# Reading a nanobody interface on a four helix bundle protein

The surface that this nanobody covers is built from the helices of its target, a four helix bundle protein. Aromatic and aliphatic side chains lie exposed there, among polar and largely acidic neighbours.

Target sequence: MAARHNFRKLTIWKEGIELAKETYSTTKIFPTSETYSLTSQMQMCAVSIPSNIAEGTAKRTGKHFLQYLDNSLGSAFEWETQLIIAFEIGYVSKETFKHLERKVQSIQGMITRFIENIEKNIS

Starting nanobody (VHH): QVQLQESGGGLVQPGGSLRLSCAASGSTISINVVGWYRQAPGKQREPVAISNPRGRTWYAEPVKGRFTISRDNAQNKVYLQMNSLKPEDTAVYYCWLFDREELESSWGQGTQVTVSS

Backbone model:
Amino acid sequence: MAARHNFRKLTIWKEGIELAKETYSTTKIFPTSETYSLTSQMQMCAVSIPSNIAEGTAKRTGKHFLQYLDNSLGSAFEWETQLIIAFEIGYVSKETFKHLERKVQSIQGMITRFIENIEKNIS
Amino acid sequence: QVQLQESGGGLVQPGGSLRLSCAASGSTISINVVGWYRQAPGKQREPVAISNPRGRTWYAEPVKGRFTISRDNAQNKVYLQMNSLKPEDTAVYYCWLFDREELESSWGQGTQVTVSS
């Protein structure tokens, strides 16, 4: 049986929290017409990344943990899509876009590797 | 070199349907973000539909429920099914690929869609 993780020590959780913080900062300057659209969608999606990781650590089986990790990874890809849209319609500078794009791709890679490690332990 | 070739445009009556196709070469769509933009006369090019590598989609509000983006990773193609077409959908439609490694966009040459009133 795998021991239950302390999510506060997981790098993927910490990086997810930081991405969420940067999302709130970045979306503050979006037009008010986006408050209930792109702004809220990006904020919710960013928060779901660390939220799903944390919830997964509370699950009793590795299989259930993996489901939550996959949900987190999916949210990271959805968030990336929203970032690309924000850049393409002019809400985000190129410098900010490249910084956040590299950051979210790093998070995706770390979650993927974490999933692979869990999969090895339950097979 | 990334190349994107659109097809399937044409003239259609209001309420009709069209399916756009885009063949990509020089880049693999399975790991990249792909989509469709459109540009009406005198207007700026705008995103219409976008698909990420994990199959999640985004649609511009005016086309939600009427347009569906899909991809065929094995044939390296992207599609846009356009239903319930309106005169306001008249535009040149461009296939678009965002290379996630290089962080650069590539564009097709466009295909005209005309919805006659």

Residues are numbered sequentially along each chain, without an antibody numbering scheme. The target's hydrophobic surface includes F77, I84, I85 and F97, and its acidic residues include D70, E78, E80, E88 and E101. At the start, the binder's CDR2 loop covers the stretch from D70 to I85, while CDR3 lies over I84 and reaches toward Q108.

None of these binders has been made or assayed, so all structures and effects on binding are predictions. Each mutant is built from and compared with the baseline, the best design so far.

## 1. N52I, R54M and W58Y

With N52I, R54M and W58Y in CDR2, predicted affinity decreases. Binder I52 packs against target F77 and T81, and Y58 adds a contact with T81. However, M54 gives up the arginine's salt bridge to target D70 and its packing against L73. The added packing apparently fails to cover the costs, which cannot be assigned to a single replacement.

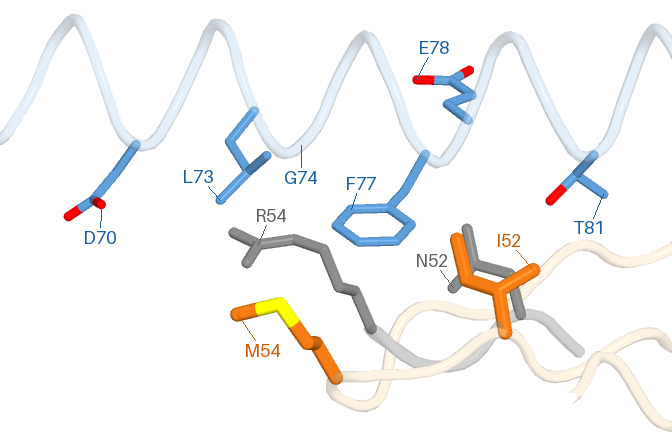
R54M and N52I near target D70, F77 and T81, with old side chains in gray, new ones in orange and target residues in blue. The close-ups each come from a single predicted structure, whose polar contacts are dashed; the discussion ignores those that don't recur across predictions.

## 2. R54K, F98E and L103A

Combining R54K in CDR2 with F98E and L103A in CDR3 makes the modelled interface deteriorate sharply. No reliable pose emerges. In the baseline, binder F98 rests against target I84, F97 and E101, so a glutamate there would probably bury a charge beside another acid. Alanine at 103 also offers less surface for packing.

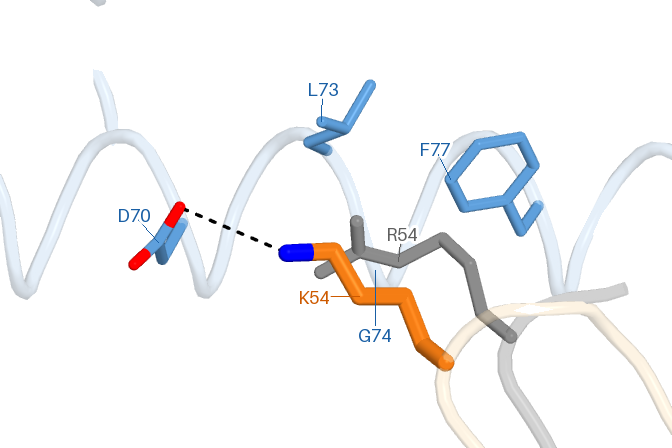
R54K shown with target D70, L73, G74 and F77.

## 3. W58R, F98K and L103G

This mutant carries W58R, F98K and L103G, and its predicted affinity decreases greatly. The binder cannot be placed with confidence. The replacements remove hydrophobic side chains that cover target I85, I84 and F97 and lean on K98. Charged residues and a glycine are plausibly poor substitutes on that surface.

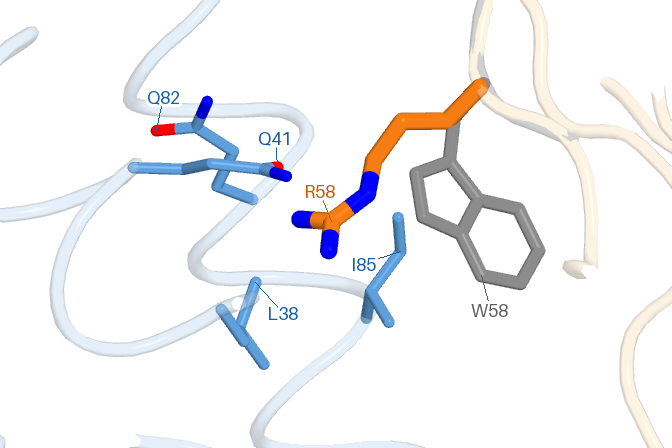
W58R laid onto the baseline pose, near target L38, Q41, Q82 and I85.

## 4. R100H

Predicted affinity decreases with the single CDR3 replacement R100H. The arginine forms a salt bridge with target E80, a hydrogen bond to Q108 and a backbone hydrogen bond to Q105. Histidine instead touches target I84 and hydrogen bonds to E101, while binder R54 loses its bridge to D70. Shorter and mostly neutral, histidine probably lacks the reach and charge that suit this site.

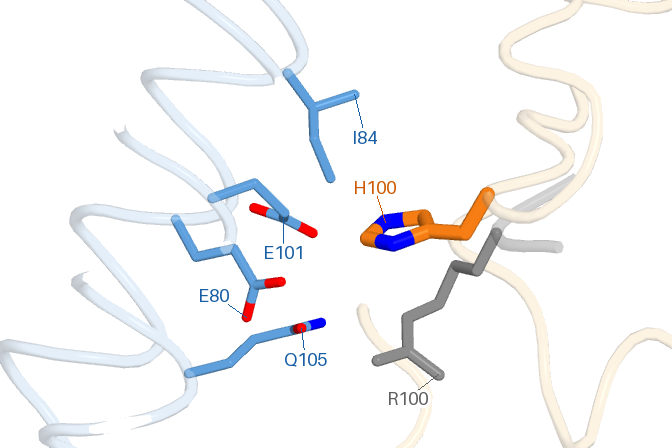
R100H near target E80, I84, E101 and Q105, with the old binder laid onto the new pose.

## 5. P53S, F98L and L103P

After P53S, F98L and L103P, the modelled interface deteriorates markedly. The pose shifts: binder L98 and P103 both reach target F87, while positions 53 and 54 lose their packing against F77. The new CDR3 contacts seem to come at the expense of CDR2.

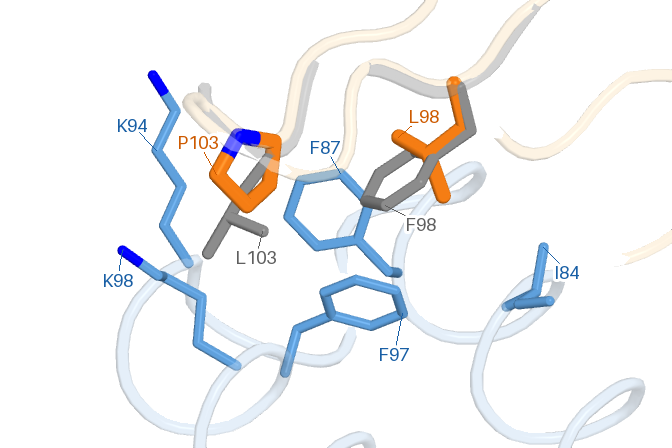
L103P and F98L near target I84, F87, K94 and F97, with the old binder laid onto the new pose.

## 6. S30R and R54I

With S30R in CDR1 and R54I in CDR2, predicted affinity increases. Binder position 30 has no persistent target contact before or after. I54 still packs against target F77 but lacks the contact with L73 and the salt bridge to D70. The contacts do not explain the gain, though they suggest that this bridge is dispensable. Both replacements enter the baseline.

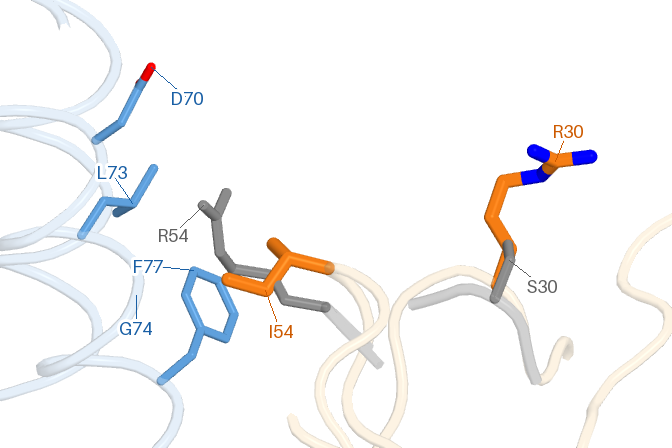
R54I and S30R, shown with target D70, L73, G74 and F77.

## 7. L103E

On its own, L103E in CDR3 decreases predicted affinity. The leucine lies against target K98, E101 and R102, whereas the glutamate forms salt bridges with K98 and R102 and stays beside E101. Exposed salt bridges often yield little, because both partners must shed water. That cost and the neighbouring acid may outweigh the new pairing.

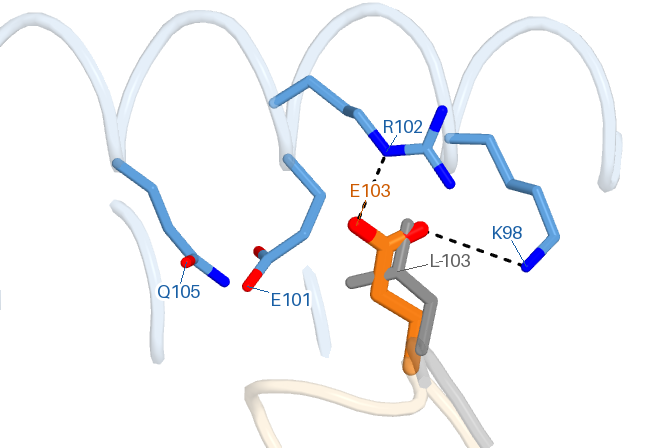
L103E among target K98, E101, R102 and Q105.

## 8. V33N and N52V

The replacements V33N and N52V bring a large decrease in predicted affinity. In CDR1, V33 packs against target I84, which the asparagine only grazes. Binder position 52 contacts target F77 with either side chain. Losing hydrophobic cover over I84 is a likely cause, but the two replacements are not tested separately.

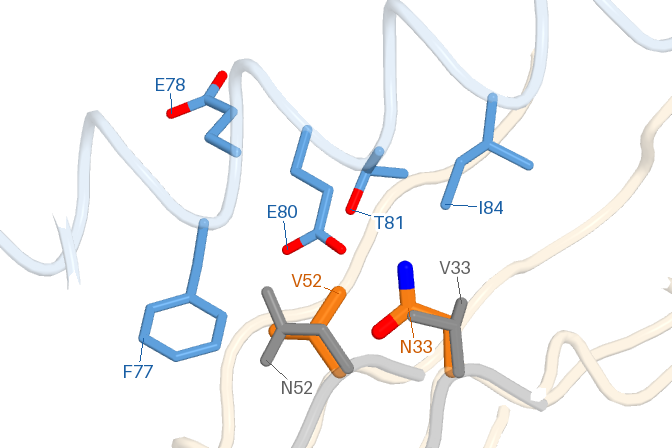
N52V and V33N near target F77, E80, T81 and I84.

## 9. R100M and L103F

When CDR3 takes R100M and L103F, the modelled interface deteriorates severely. Binder M100 settles against target I84, leaving behind the arginine's polar bonds to E80, Q105 and Q108. F103 gains target F97 and loses R102. Methionine is long but uncharged, and the extra hydrophobic contact appears unable to replace the polar network.

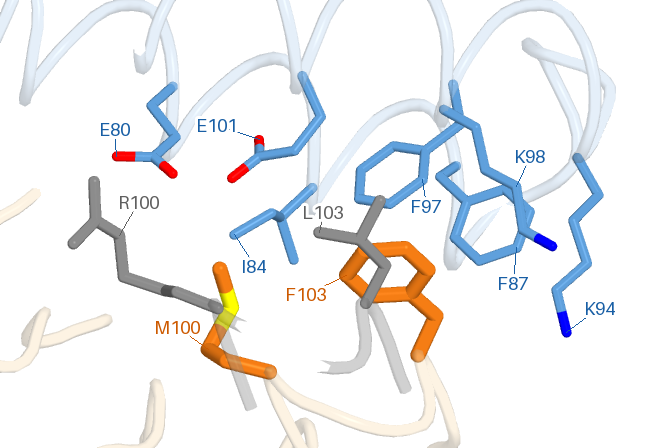
R100M and L103F near target E80, I84, F97, K98 and E101.

## 10. N52S, F98M and E104D

Predicted affinity decreases for the mutant bearing N52S, F98M and E104D. Binder S52 only brushes target F77, and M98 keeps I84 and F97 but loses E101. The salt bridge from binder E104 to target K94 also disappears, presumably because aspartate is one carbon shorter. Any of these losses could contribute.

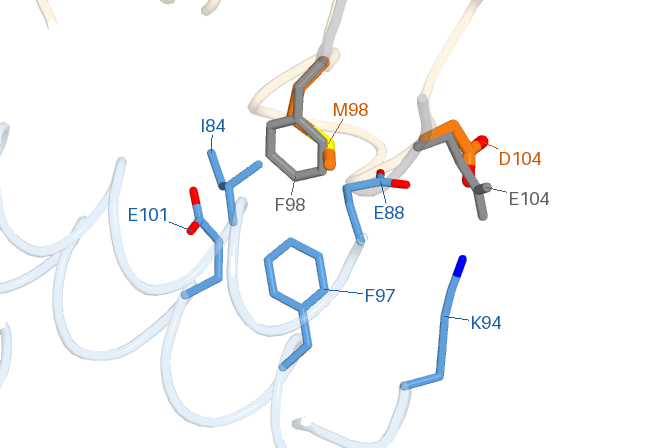
F98M and E104D near target I84, K94, F97 and E101.

## 11. I50V and F98Y

The pair I50V and F98Y causes the modelled interface to deteriorate. In CDR2, V50 retains target T81 and I85, while in CDR3, Y98 keeps the ring's packing and adds a hydrogen bond to target E101. The contacts leave this result unexplained. Looser packing by valine or partial burial of the hydroxyl are both possible.

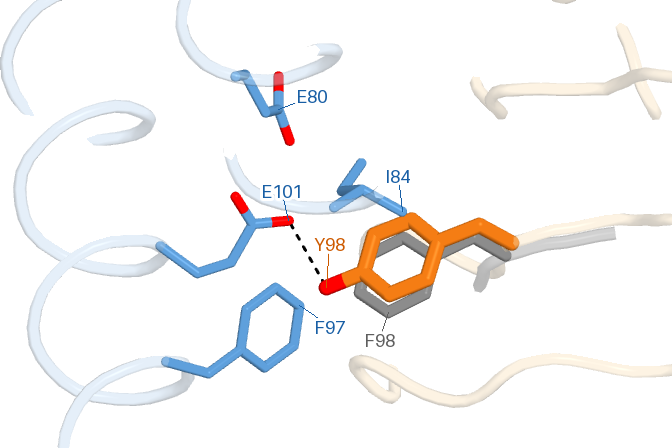
F98Y beside target E80, I84, F97 and E101.

## 12. P53D, I54V and R100G

Together, P53D, I54V and R100G decrease predicted affinity steeply. Binder V54 still meets target F77, but D53 and G100 make no lasting contact, and V33 comes away from target I84. Removing the arginine's bonds probably matters, and the new aspartate may be unwelcome near an acidic surface.

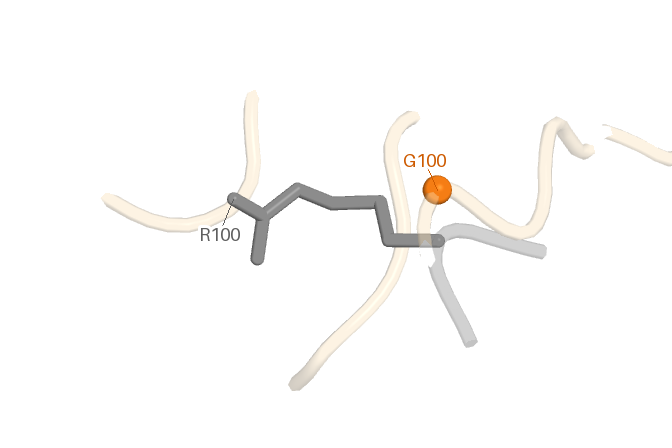
R100G with the old binder laid onto the new pose and no target residue near enough to draw.

## 13. F98P and L103H

With F98P and L103H, the modelled interface deteriorates drastically. No dependable binding pose is found. Proline removes the ring that covers target I84 and F97 and may distort the CDR3 backbone, although the histidine's share of the effect is unknown.

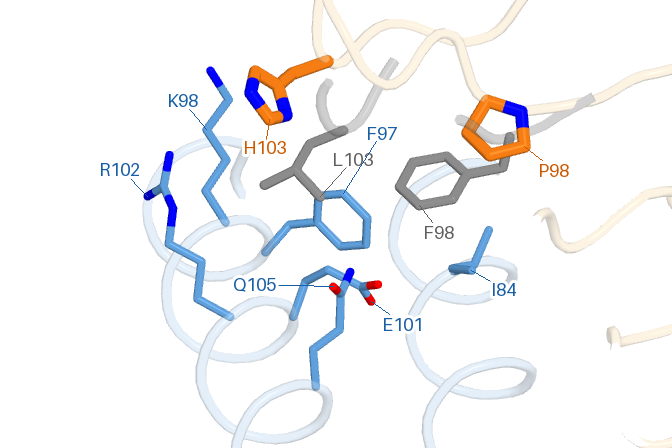
L103H and F98P laid onto the baseline pose, near target I84, F97, K98 and E101.

## 14. I54R, R56Y and L103E

This mutant carries I54R, R56Y and L103E, and its predicted affinity increases. The restored R54 regains the salt bridge to target D70, hydrogen bonds to its backbone, and packs along L73, G74 and F77. Binder Y56 exchanges a salt bridge with target E78 for packing across E78, T81 and Q82. Nearby, binder N52 now hydrogen bonds to target T81 and the backbone of F77.

Binder E103 sits close to the like charge of target E101. Since L103E alone is unfavorable in mutant 7, the gain probably comes from the CDR2 replacements, singly or together. All three pass into the baseline.

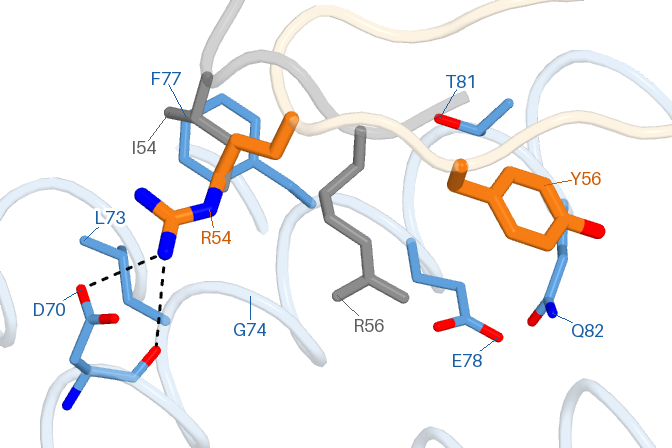
I54R and R56Y near target D70, F77, E78, T81 and Q82.

## 15. W58F

The modelled interface improves with the single CDR2 replacement W58F. Both rings pack against target I85, and binder framework residue W107 gains a contact with target E88. The smaller ring may let the binder seat itself more comfortably, though the local contact gives no clear reason. This mutant becomes the baseline.

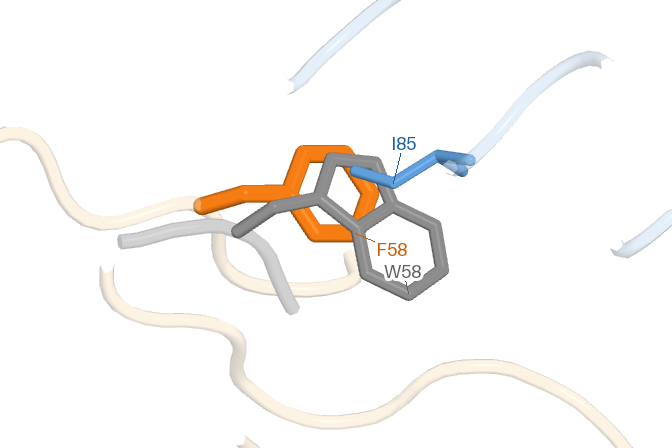
W58F beside target I85.

## 16. N52M and Y56R

Introducing N52M and Y56R decreases predicted affinity sharply. The resulting pose is too uncertain to interpret. Methionine cannot reproduce the asparagine's side-chain hydrogen bonding near target F77 and T81, and arginine replaces a tyrosine that packs against E78 and T81 and hydrogen bonds to Q82. Earlier baselines accommodate R56, so its return alone seems an incomplete explanation.

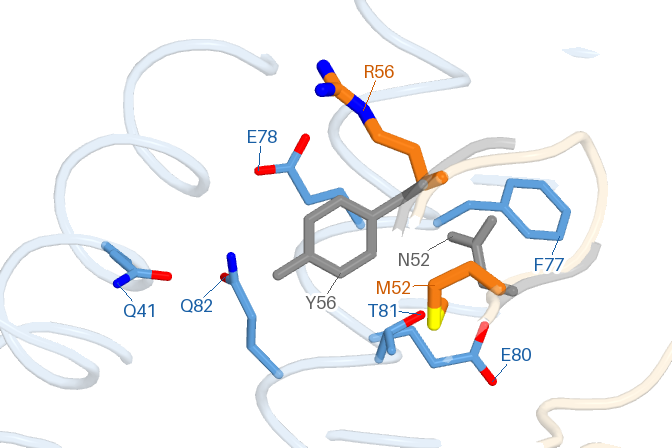
Y56R and N52M laid onto the baseline pose, near target F77, E78, T81 and Q82.

## 17. F58L and R100Q

Under F58L and R100Q, the modelled interface deteriorates. Binder L58 keeps the contact with target I85. Q100 hydrogen bonds to target E80 and touches I84, but the salt bridge and the bonds to Q105 and Q108 are gone. This fits a preference for arginine at 100, although the leucine may also contribute.

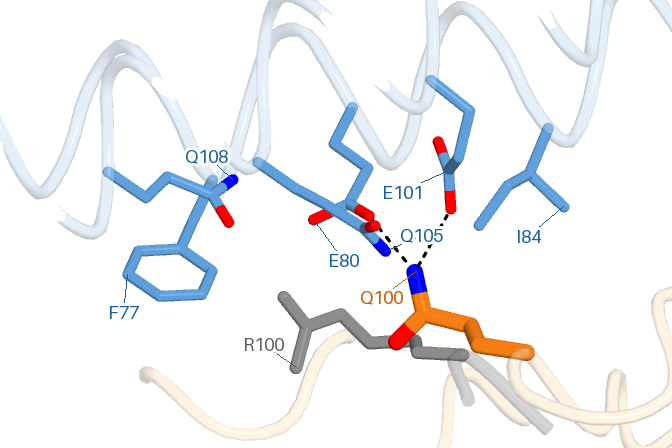
R100Q near target E80, I84, Q105 and Q108.

## 18. N52S, Y56D and R100P

For N52S, Y56D and R100P, the decrease in predicted affinity is large. Binder S52 loses the asparagine's hydrogen bonds, D56 places an acid against target E78, and P100 scarcely reaches the target. The pose shifts, separating binder V33 from I84 and binder R54 from D70. Weakening CDR2 and CDR3 together plausibly lets the binder slip.

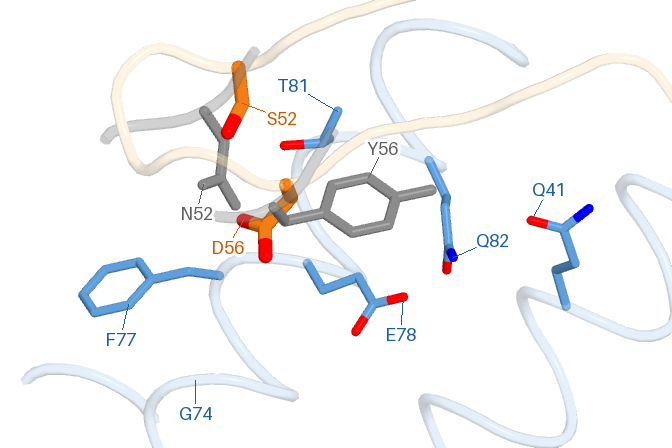
Y56D and N52S near target F77, E78, T81 and Q82.

## The resulting design

Mutant 15 is the best design overall, with a confidently modelled interface and a predicted affinity far above that of the start. It carries S30R, R56Y, W58F and L103E, with position 54 back at its original arginine.

Final sequence: QVQLQESGGGLVQPGGSLRLSCAASGSTIRINVVGWYRQAPGKQREPVAISNPRGYTFYAEPVKGRFTISRDNAQNKVYLQMNSLKPEDTAVYYCWLFDREEEESSWGQGTQVTVSS

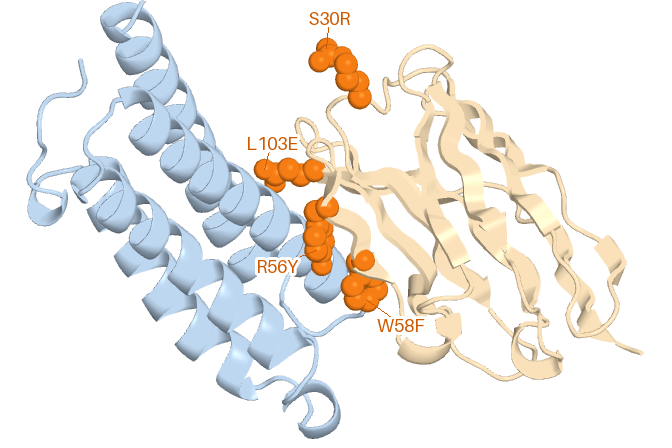
The whole final complex, with the target in pale blue, the binder in pale orange and the side chains that differ from the start as orange spheres.

## What this target wants from a binder

The predictions favor hydrophobic cover for target I84, I85 and F97, supplied by binder V33, I50, F58, W96 and F98. At 58, phenylalanine is preferred to tryptophan in a direct comparison. At 98, every mutant lacking phenylalanine fares worse, though each carries other replacements too.

Around that patch, they favor specific polar partners. Binder R100 ties together target E80, Q105 and Q108, and N52 hydrogen bonds to T81 and the F77 backbone. Tyrosine at 56 spans target E78, T81 and Q82, alongside an arginine at 54 that reaches D70, although isoleucine at 54 also appears in an improved mutant.

The predictions argue against replacing R100, putting charge or proline at 98, or making position 33 polar. They also discourage counting on an added salt bridge or hydrogen bond. Binder R30 and E103 are not established requirements: R30 shows no persistent target contact, and L103E on its own decreases predicted affinity.